The starting design was an 84-residue minibinder that laid two helices and their connecting loop against an HTH luxR-type domain-containing protein from an unclassified Sporosarcina. All structures and effects described here were computed, not measured.

Target sequence: MTEKQIEELLKDYHWMVNSVRVMRENLQDVGGKLTAQYGIEAAMPKAQGGSSDPVYTEVVRRSKHFKTIEGYENKIKLIQEYIHIIQDTREKEVLHWILEGKGYSWIARHMGLSHTHIKRFFSSIAKKISKDVQDVQNVQKCI

Starting binder: NKSPAEIIAELEQIVEDAIDELGDSFSDLANLFEKLIAAIEEGDPGSDLEILVLTLRIKEKMESMREQFNEYEAMFEEKLEELQ

Co-folded model of the target and the binder:
Amino acid sequence: MTEKQIEELLKDYHWMVNSVRVMRENLQDVGGKLTAQYGIEAAMPKAQGGSSDPVYTEVVRRSKHFKTIEGYENKIKLIQEYIHIIQDTREKEVLHWILEGKGYSWIARHMGLSHTHIKRFFSSIAKKISKDVQDVQNVQKCI
Amino acid sequence: NKSPAEIIAELEQIVEDAIDELGDSFSDLANLFEKLIAAIEEGDPGSDLEILVLTLRIKEKMESMREQFNEYEAMFEEKLEELQ
Repeated sequence: MTEKQIEELLKDYHWMVNSVRVMRENLQDVGGKLTAQYGIEAAMPKAQGGSSDPVYTEVVRRSKHFKTIEGYENKIKLIQEYIHIIQDTREKEVLHWILEGKGYSWIARHMGLSHTHIKRFFSSIAKKISKDVQDVQNVQKCI
Repeated sequence: NKSPAEIIAELEQIVEDAIDELGDSFSDLANLFEKLIAAIEEGDPGSDLEILVLTLRIKEKMESMREQFNEYEAMFEEKLEELQ
């Protein structure tokens, strides 16, 4: 993953965590109703496939919901696996506030630093994570 | 303690920082709208969840941008008072 891709993930972290919560809450309500429906209908033979089959259509719809949630969860997990490589005290504080959804001006005021310093710290953080992700990806390609 | 020239330079820096951060935020917002439109046009079963999430993401981004603007405005007004 590139440095820019890591920056976008880090800036999206707080939002992705909230999004997973909202999505899972919505599926919990639908899942309960569909679980009851499928329990009753599973005793009856049905033709597979076709967009006109309401059971098949709902299974496809639910599969897409879980894939969407899984996509966000995988991005969150990636961030969580790599944040420990940031050891500098000031970089750790910048990263913490980025993951809390704070903007550069807020972080600059909170830390008593300039906007430019915060941007440089964030770029340094993303570069370190990007390098470590790339090193792991390269090892996995080598047998 | 600061000269008027130093205060004016600090005012300019506040505006430059605001343009930089809000500009990035507008770019992010435009990208989110493009993704939302694509999800609506796709219209697949299950796209409703992605549309919901993207709509909430756009709303929160706009709220965050309002907070960014208010903070830069407050910084600018505070520094402007030092000139007077």

The binder's first helix brought acidic side chains to the target's K11, S105, H115 and K119. Its second helix rested on the target's W15, M23 and I69, with salt bridges to D12, R61 and R109. Each round modified the best design so far, called the parent sequence.

## Round 1: E21T

The binder's E21 lay against the target's G103 and Y104, hydrogen bonding to S105 and the backbone of Y104 and S105. The predicted effect of E21T on binding was detrimental. Threonine traded those contacts for a hydrogen bond to the target's H115, probably being too short to reach the backbone site.

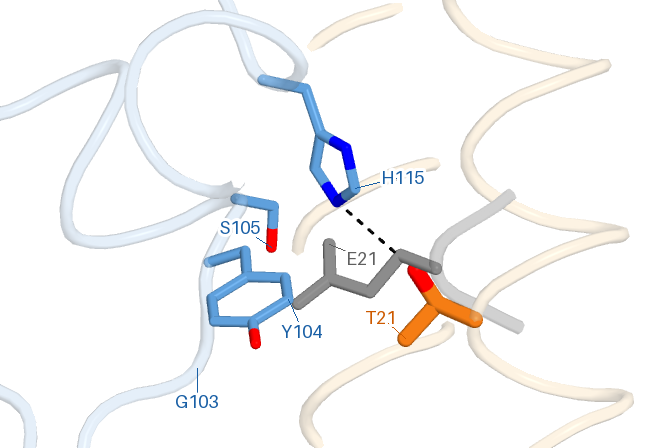
E21T beside target G103, Y104, S105 and H115, with the old side chain gray, the new one orange and target residues blue. Only one of the repeated predictions is pictured each time, with dashes for its possible hydrogen bonds; some don't hold up in repeat predictions, and the text doesn't count them.

## Round 2: D48R

D48, on the second helix, made a salt bridge with the target's R61 and a hydrogen bond to its H65. Modelled binding fell after D48R. Both links vanished, and the new positive charge sat near R61, likely repelling it.

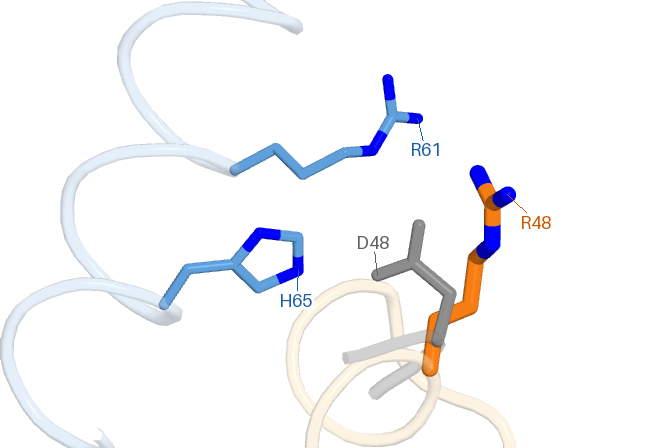
D48R with target R61 and H65.

## Round 3: P45Q/Y72L

The binder's loop residue P45 touched the target's R61, while Y72 touched its S105 and hydrogen bonded to its H115. After P45Q/Y72L, the binder was predicted to hold on far more loosely. No reliable placement emerged, so contacts could not reveal which replacement was responsible.

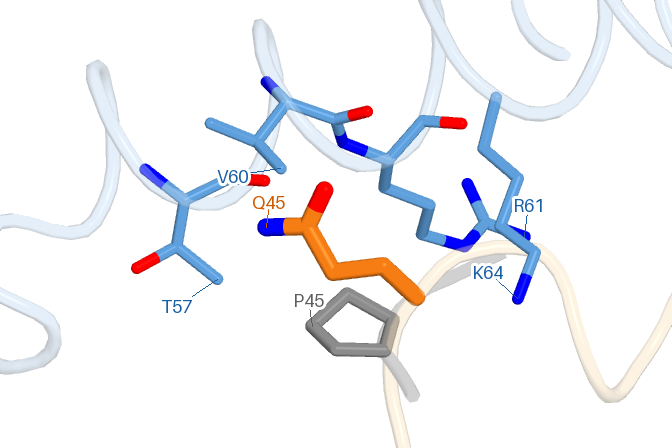
P45Q, overlaid on the earlier pose, near target T57, V60, R61 and K64.

## Round 4: S47K/E71R

On the second helix, S47 grazed the target's K64, and E71 paired with its R109. S47K/E71R was predicted to reduce affinity sharply. K47 only brushed the target's T68, R71 approached the like-charged R109, and the binder shifted, losing D17's and D20's contacts. Repulsion plausibly contributed, though neither replacement was tested alone.

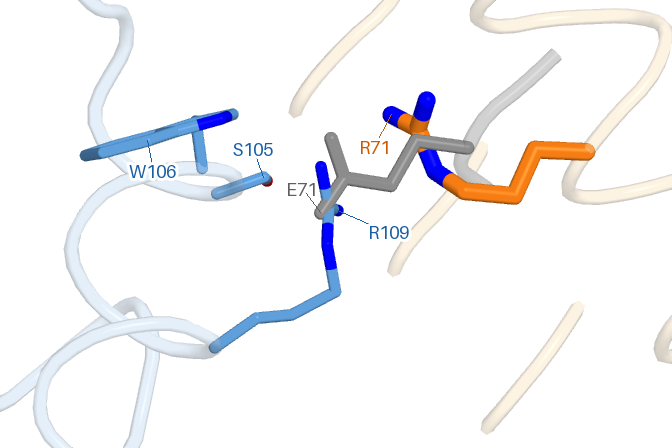
E71R with target S105, W106 and R109.

## Round 5: D17N/E71I

The binder's D17 rested against the target's H115, and E71 still paired with R109. D17N/E71I gave a roughly equivalent binder in the prediction. N17 stayed against H115, while I71 met the target's S105 and W106, perhaps offsetting the lost salt bridge with nonpolar contact. The starting design remained the parent sequence.

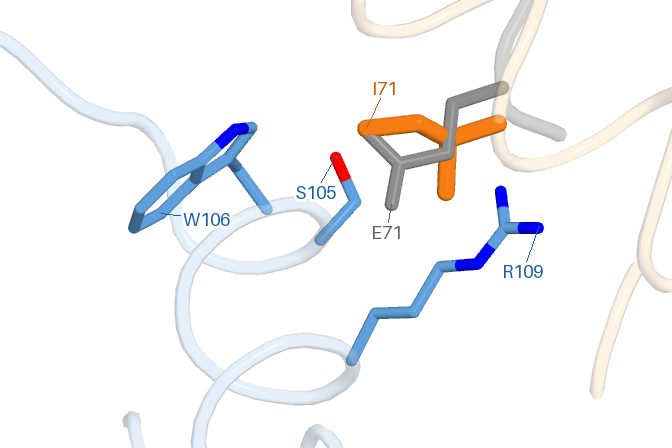
E71I with target S105, W106 and R109.

## Round 6: D28R/D48E

The binder's D28, on the first helix, paired with the target's K11, and D48 with its R61 and H65. The computed effect of D28R/D48E was favorable, and both were carried forward. R28 lay along K11 and bridged to the target's D12, while the binder's D24 took over pairing with K11. The longer E48 kept both partners and also leaned against R61. Either replacement could explain the gain.

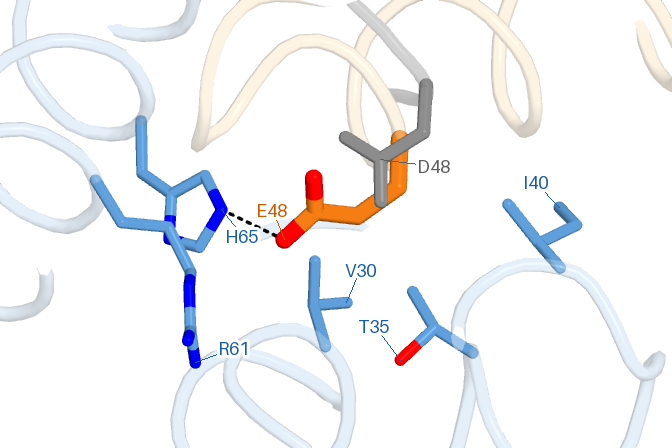
D48E with target R61 and H65.

## Round 7: E48D/R57K

The binder's E48 held the target's R61 and H65, while R57 bridged to its D12 and touched its W15. Predicted binding weakened after E48D/R57K. The shorter side chains kept these partners, though D48 no longer leaned against R61. Reach may matter here, but the contacts explained little.

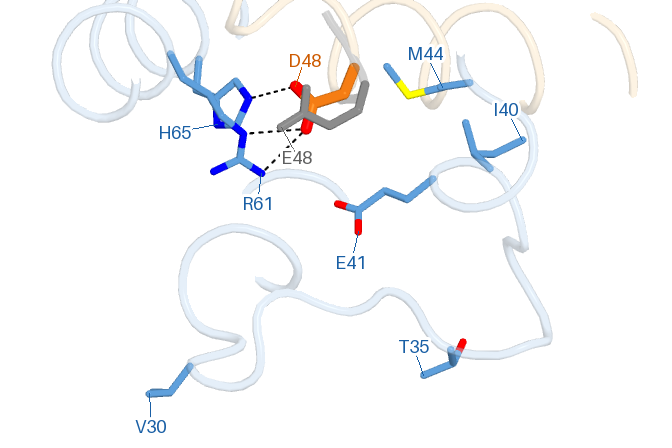
E48D with target R61 and H65.

## Round 8: R28E/E48R

The binder's R28 paired with the target's D12, and E48 with its R61. With R28E/E48R, the modelled hold was much looser. E28 bridged to the target's K11 as the binder's D24 let go, and R48 found no stable partner. Together with round 2, this suggested that arginine suits position 48 poorly.

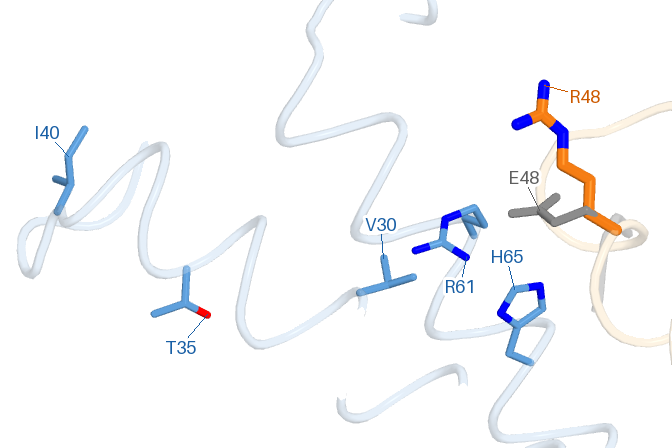
E48R with target R61 and H65.

## Round 9: D20H/E48D

The binder's D20 hydrogen bonded to the target's H115 and paired with its K119, while E48 held R61 and H65. D20H/E48D was predicted to lower affinity. H20 only skimmed K119, and neighboring E21 lost several contacts, while D48 kept its polar links. Losing the acid at 20 may have hurt, but so might shortening 48.

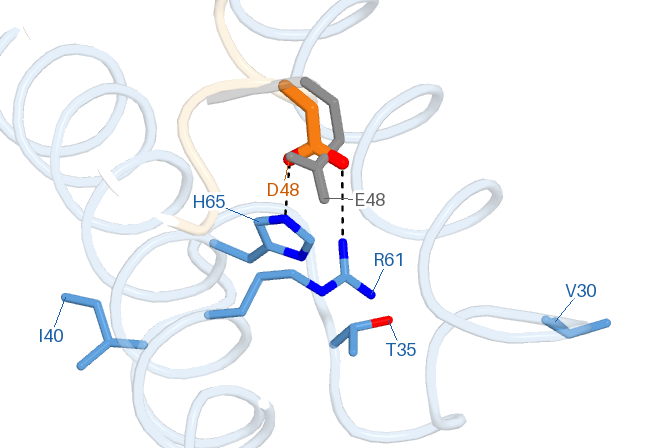
E48D beside target R61 and H65.

## Round 10: E21H

The binder's E21 still hydrogen bonded to the backbone of the target's Y104 and S105. E21H made a far poorer predicted binder. Histidine settled against the target's H115 instead, apparently no better able than threonine to replace a carboxylate at that backbone.

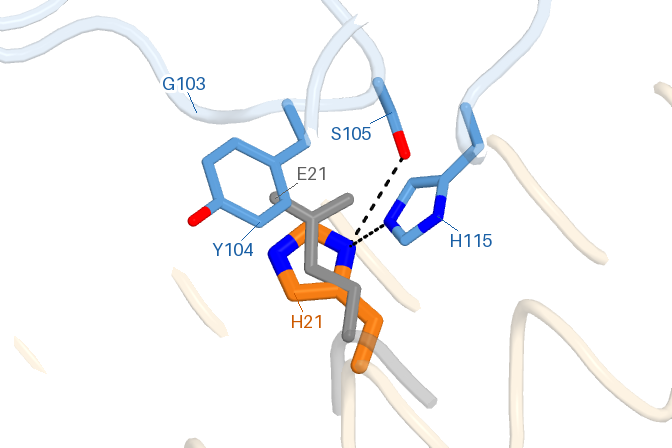
E21H with target G103, Y104, S105 and H115.

## Round 11: E21V/G43N

E21 occupied the same backbone site, while G43, in the binder's loop, had no lasting target contact. The predicted effect of E21V/G43N was strongly detrimental, and the binder's placement became uncertain. Valine's side chain cannot hydrogen bond, which fits the other losses at 21, although G43N may have contributed.

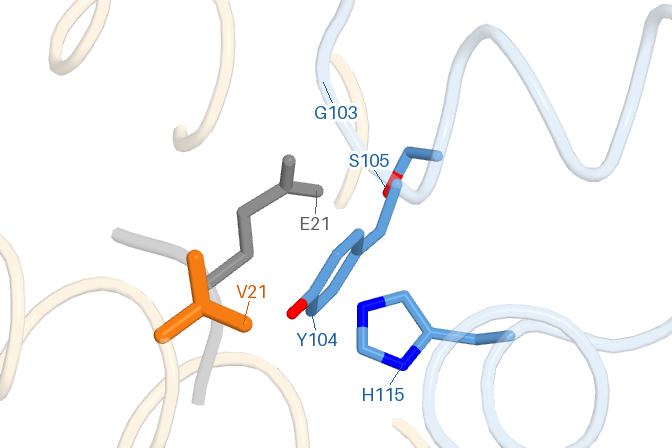
E21V with target G103, Y104, S105 and H115.

## Round 12: I51L/V53Y

On the second helix, I51 made no regular target contact, while V53 nestled against the target's W15, S19 and M23. Computed binding declined after I51L/V53Y. L51 remained uninvolved. Y53 left W15 and S19, touching the target's V22 and M23 and hydrogen bonding to V22's backbone. The ring was possibly too bulky for valine's spot.

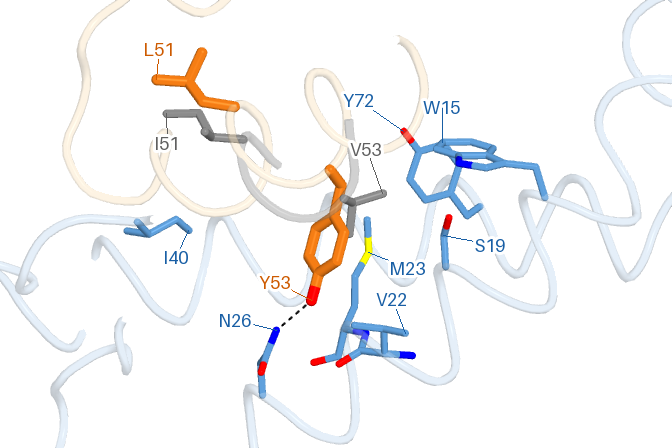
V53Y and I51L near target W15, S19, V22 and M23.

## Round 13: V53G/L56Q

The binder's V53 again faced the target's W15, S19 and M23, and L56 just reached its V22. After V53G/L56Q, the binder was predicted to hold on more tightly, and this became the parent sequence. G53's backbone hydrogen bonded to S19, and Q56 lay against V22. The binder's L49 gained contact with the target's L27, and L52 with V22 and N26. Removing a side chain may have let the helix settle closer, though the replacements were not separated.

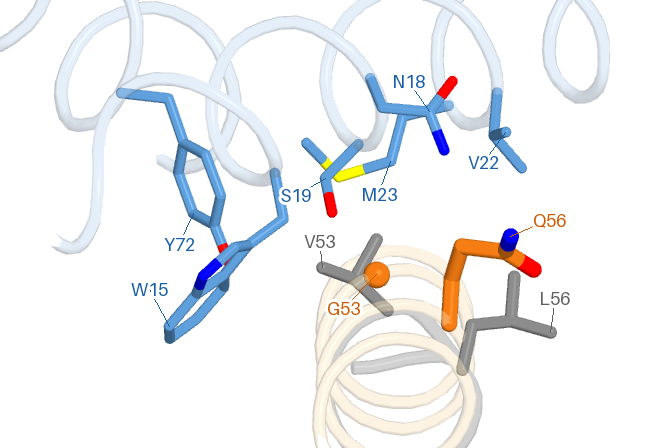
V53G and L56Q near target W15, S19, V22 and M23.

## Round 14: L49F

The binder's L49 sat among the target's M23, N26, L27, H65 and I69. L49F was predicted to cut affinity severely. Phenylalanine retained only N26 and H65, and the binder's E48 lost its hydrogen bond to H65. This pocket seemed to need leucine's shape, with hydrophobicity alone insufficient.

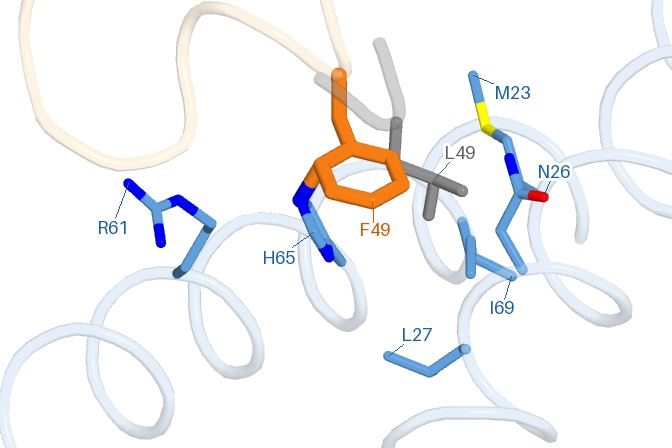
L49F with target M23, N26, L27, H65 and I69.

## Round 15: S64N

S64, on the second helix, made only glancing contact with the target's loop residue G101. S64N gave a better predicted binder and was kept. Asparagine hydrogen bonded to G101's backbone and touched the target's W15, so its longer reach and amide group probably accounted for the gain.

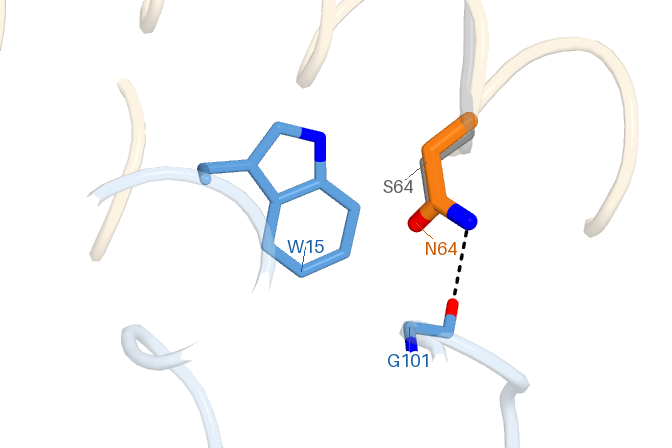
S64N with target W15 and G101.

## Round 16: E60A/E71L

The binder's E60 lay against the target's W15, while E71 touched its W106 and paired with its R109. The modelled effect of E60A/E71L was favorable, and both joined the parent sequence. A60 still met W15, L71 rested on the target's S105 and W106, and the binder's M75 gained contact with R109. Nonpolar side chains may suit these tryptophans, but the credit cannot be divided, and isoleucine at 71 brought no net gain alongside D17N.

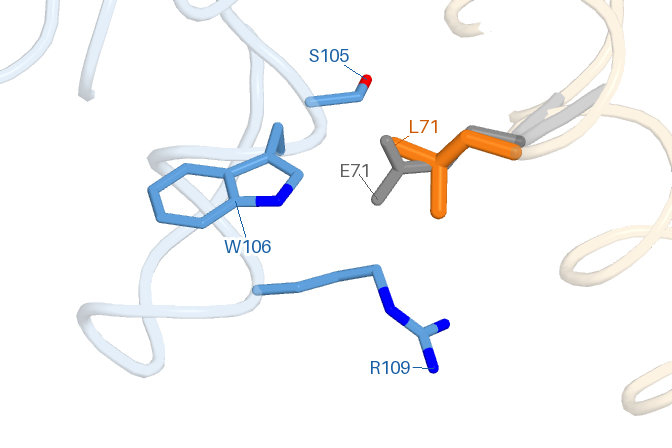
E71L with target S105, W106 and R109.

## Round 17: D17N/L54M

The binder's D17 touched the target's H115, and L54 grazed the target's Y72. Predicted binding dropped after D17N/L54M. Both new residues kept those contacts, leaving the cause unclear. The binder's D20 lost its hydrogen bond to H115, but that also happened in round 5 without a net cost.

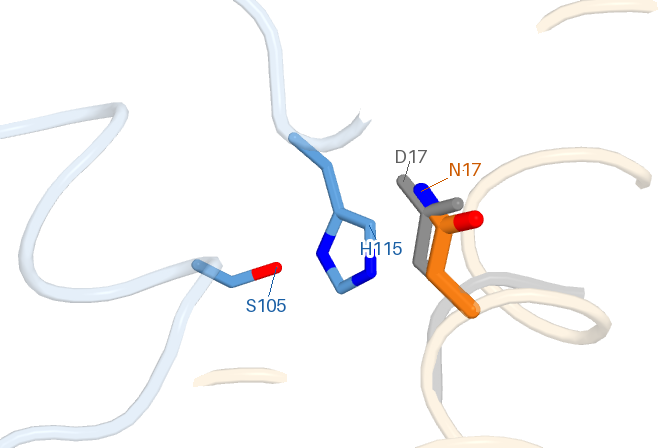
D17N with target S105 and H115.

## Round 18: R28A/L49P

The binder's R28 engaged the target's E8, K11 and D12, while L49 filled its pocket. After R28A/L49P, the expected hold was far looser. A28 had no consistent partner, P49 touched only the target's R61 and H65, and the binder's E48 lost its links to both. Lost salt bridges, a vacated pocket and proline's tendency to distort helices could all have contributed.

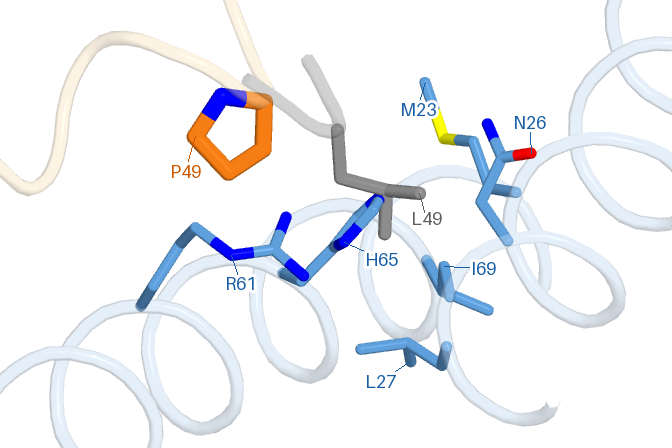
L49P with target M23, L27, R61, H65 and I69.

## The final design

The best design came from round 16 and carried D28R/D48E/V53G/L56Q/E60A/S64N/E71L. Its interface was confidently modelled, and its predicted binding far exceeded that of the start.

Final binder: NKSPAEIIAELEQIVEDAIDELGDSFSRLANLFEKLIAAIEEGDPGSELEILGLTQRIKAKMENMREQFNLYEAMFEEKLEELQ

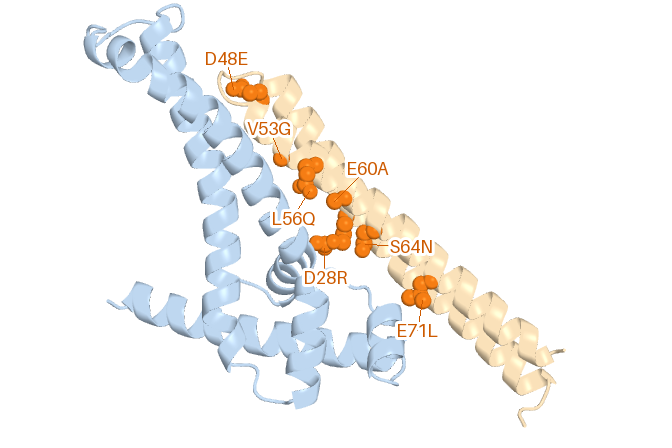
The final complex, with the target pale blue, the binder pale orange and side chains that differ from the start as orange spheres.

## What this target wants

The predictions favored glutamate at binder position 21, against the backbone of the target's Y104 and S105, and leucine at 49, among its M23, L27 and I69. They also favored an acid at 48 for the target's R61 and H65, and asparagine at 64 for its G101 and W15.

Paired replacements gave more tentative support to arginine at 28 near the target's E8 and D12, glycine at 53 with glutamine at 56, and alanine at 60 with leucine at 71 beside the target's tryptophans. The binder's D20, P45, R57 and Y72 also carried the interface, and pairs that replaced them fared worse.

The predictions argued against giving up E21 or L49, placing a bulky ring at 53, and putting positive charge opposite the target's R61 or, less certainly, its R109.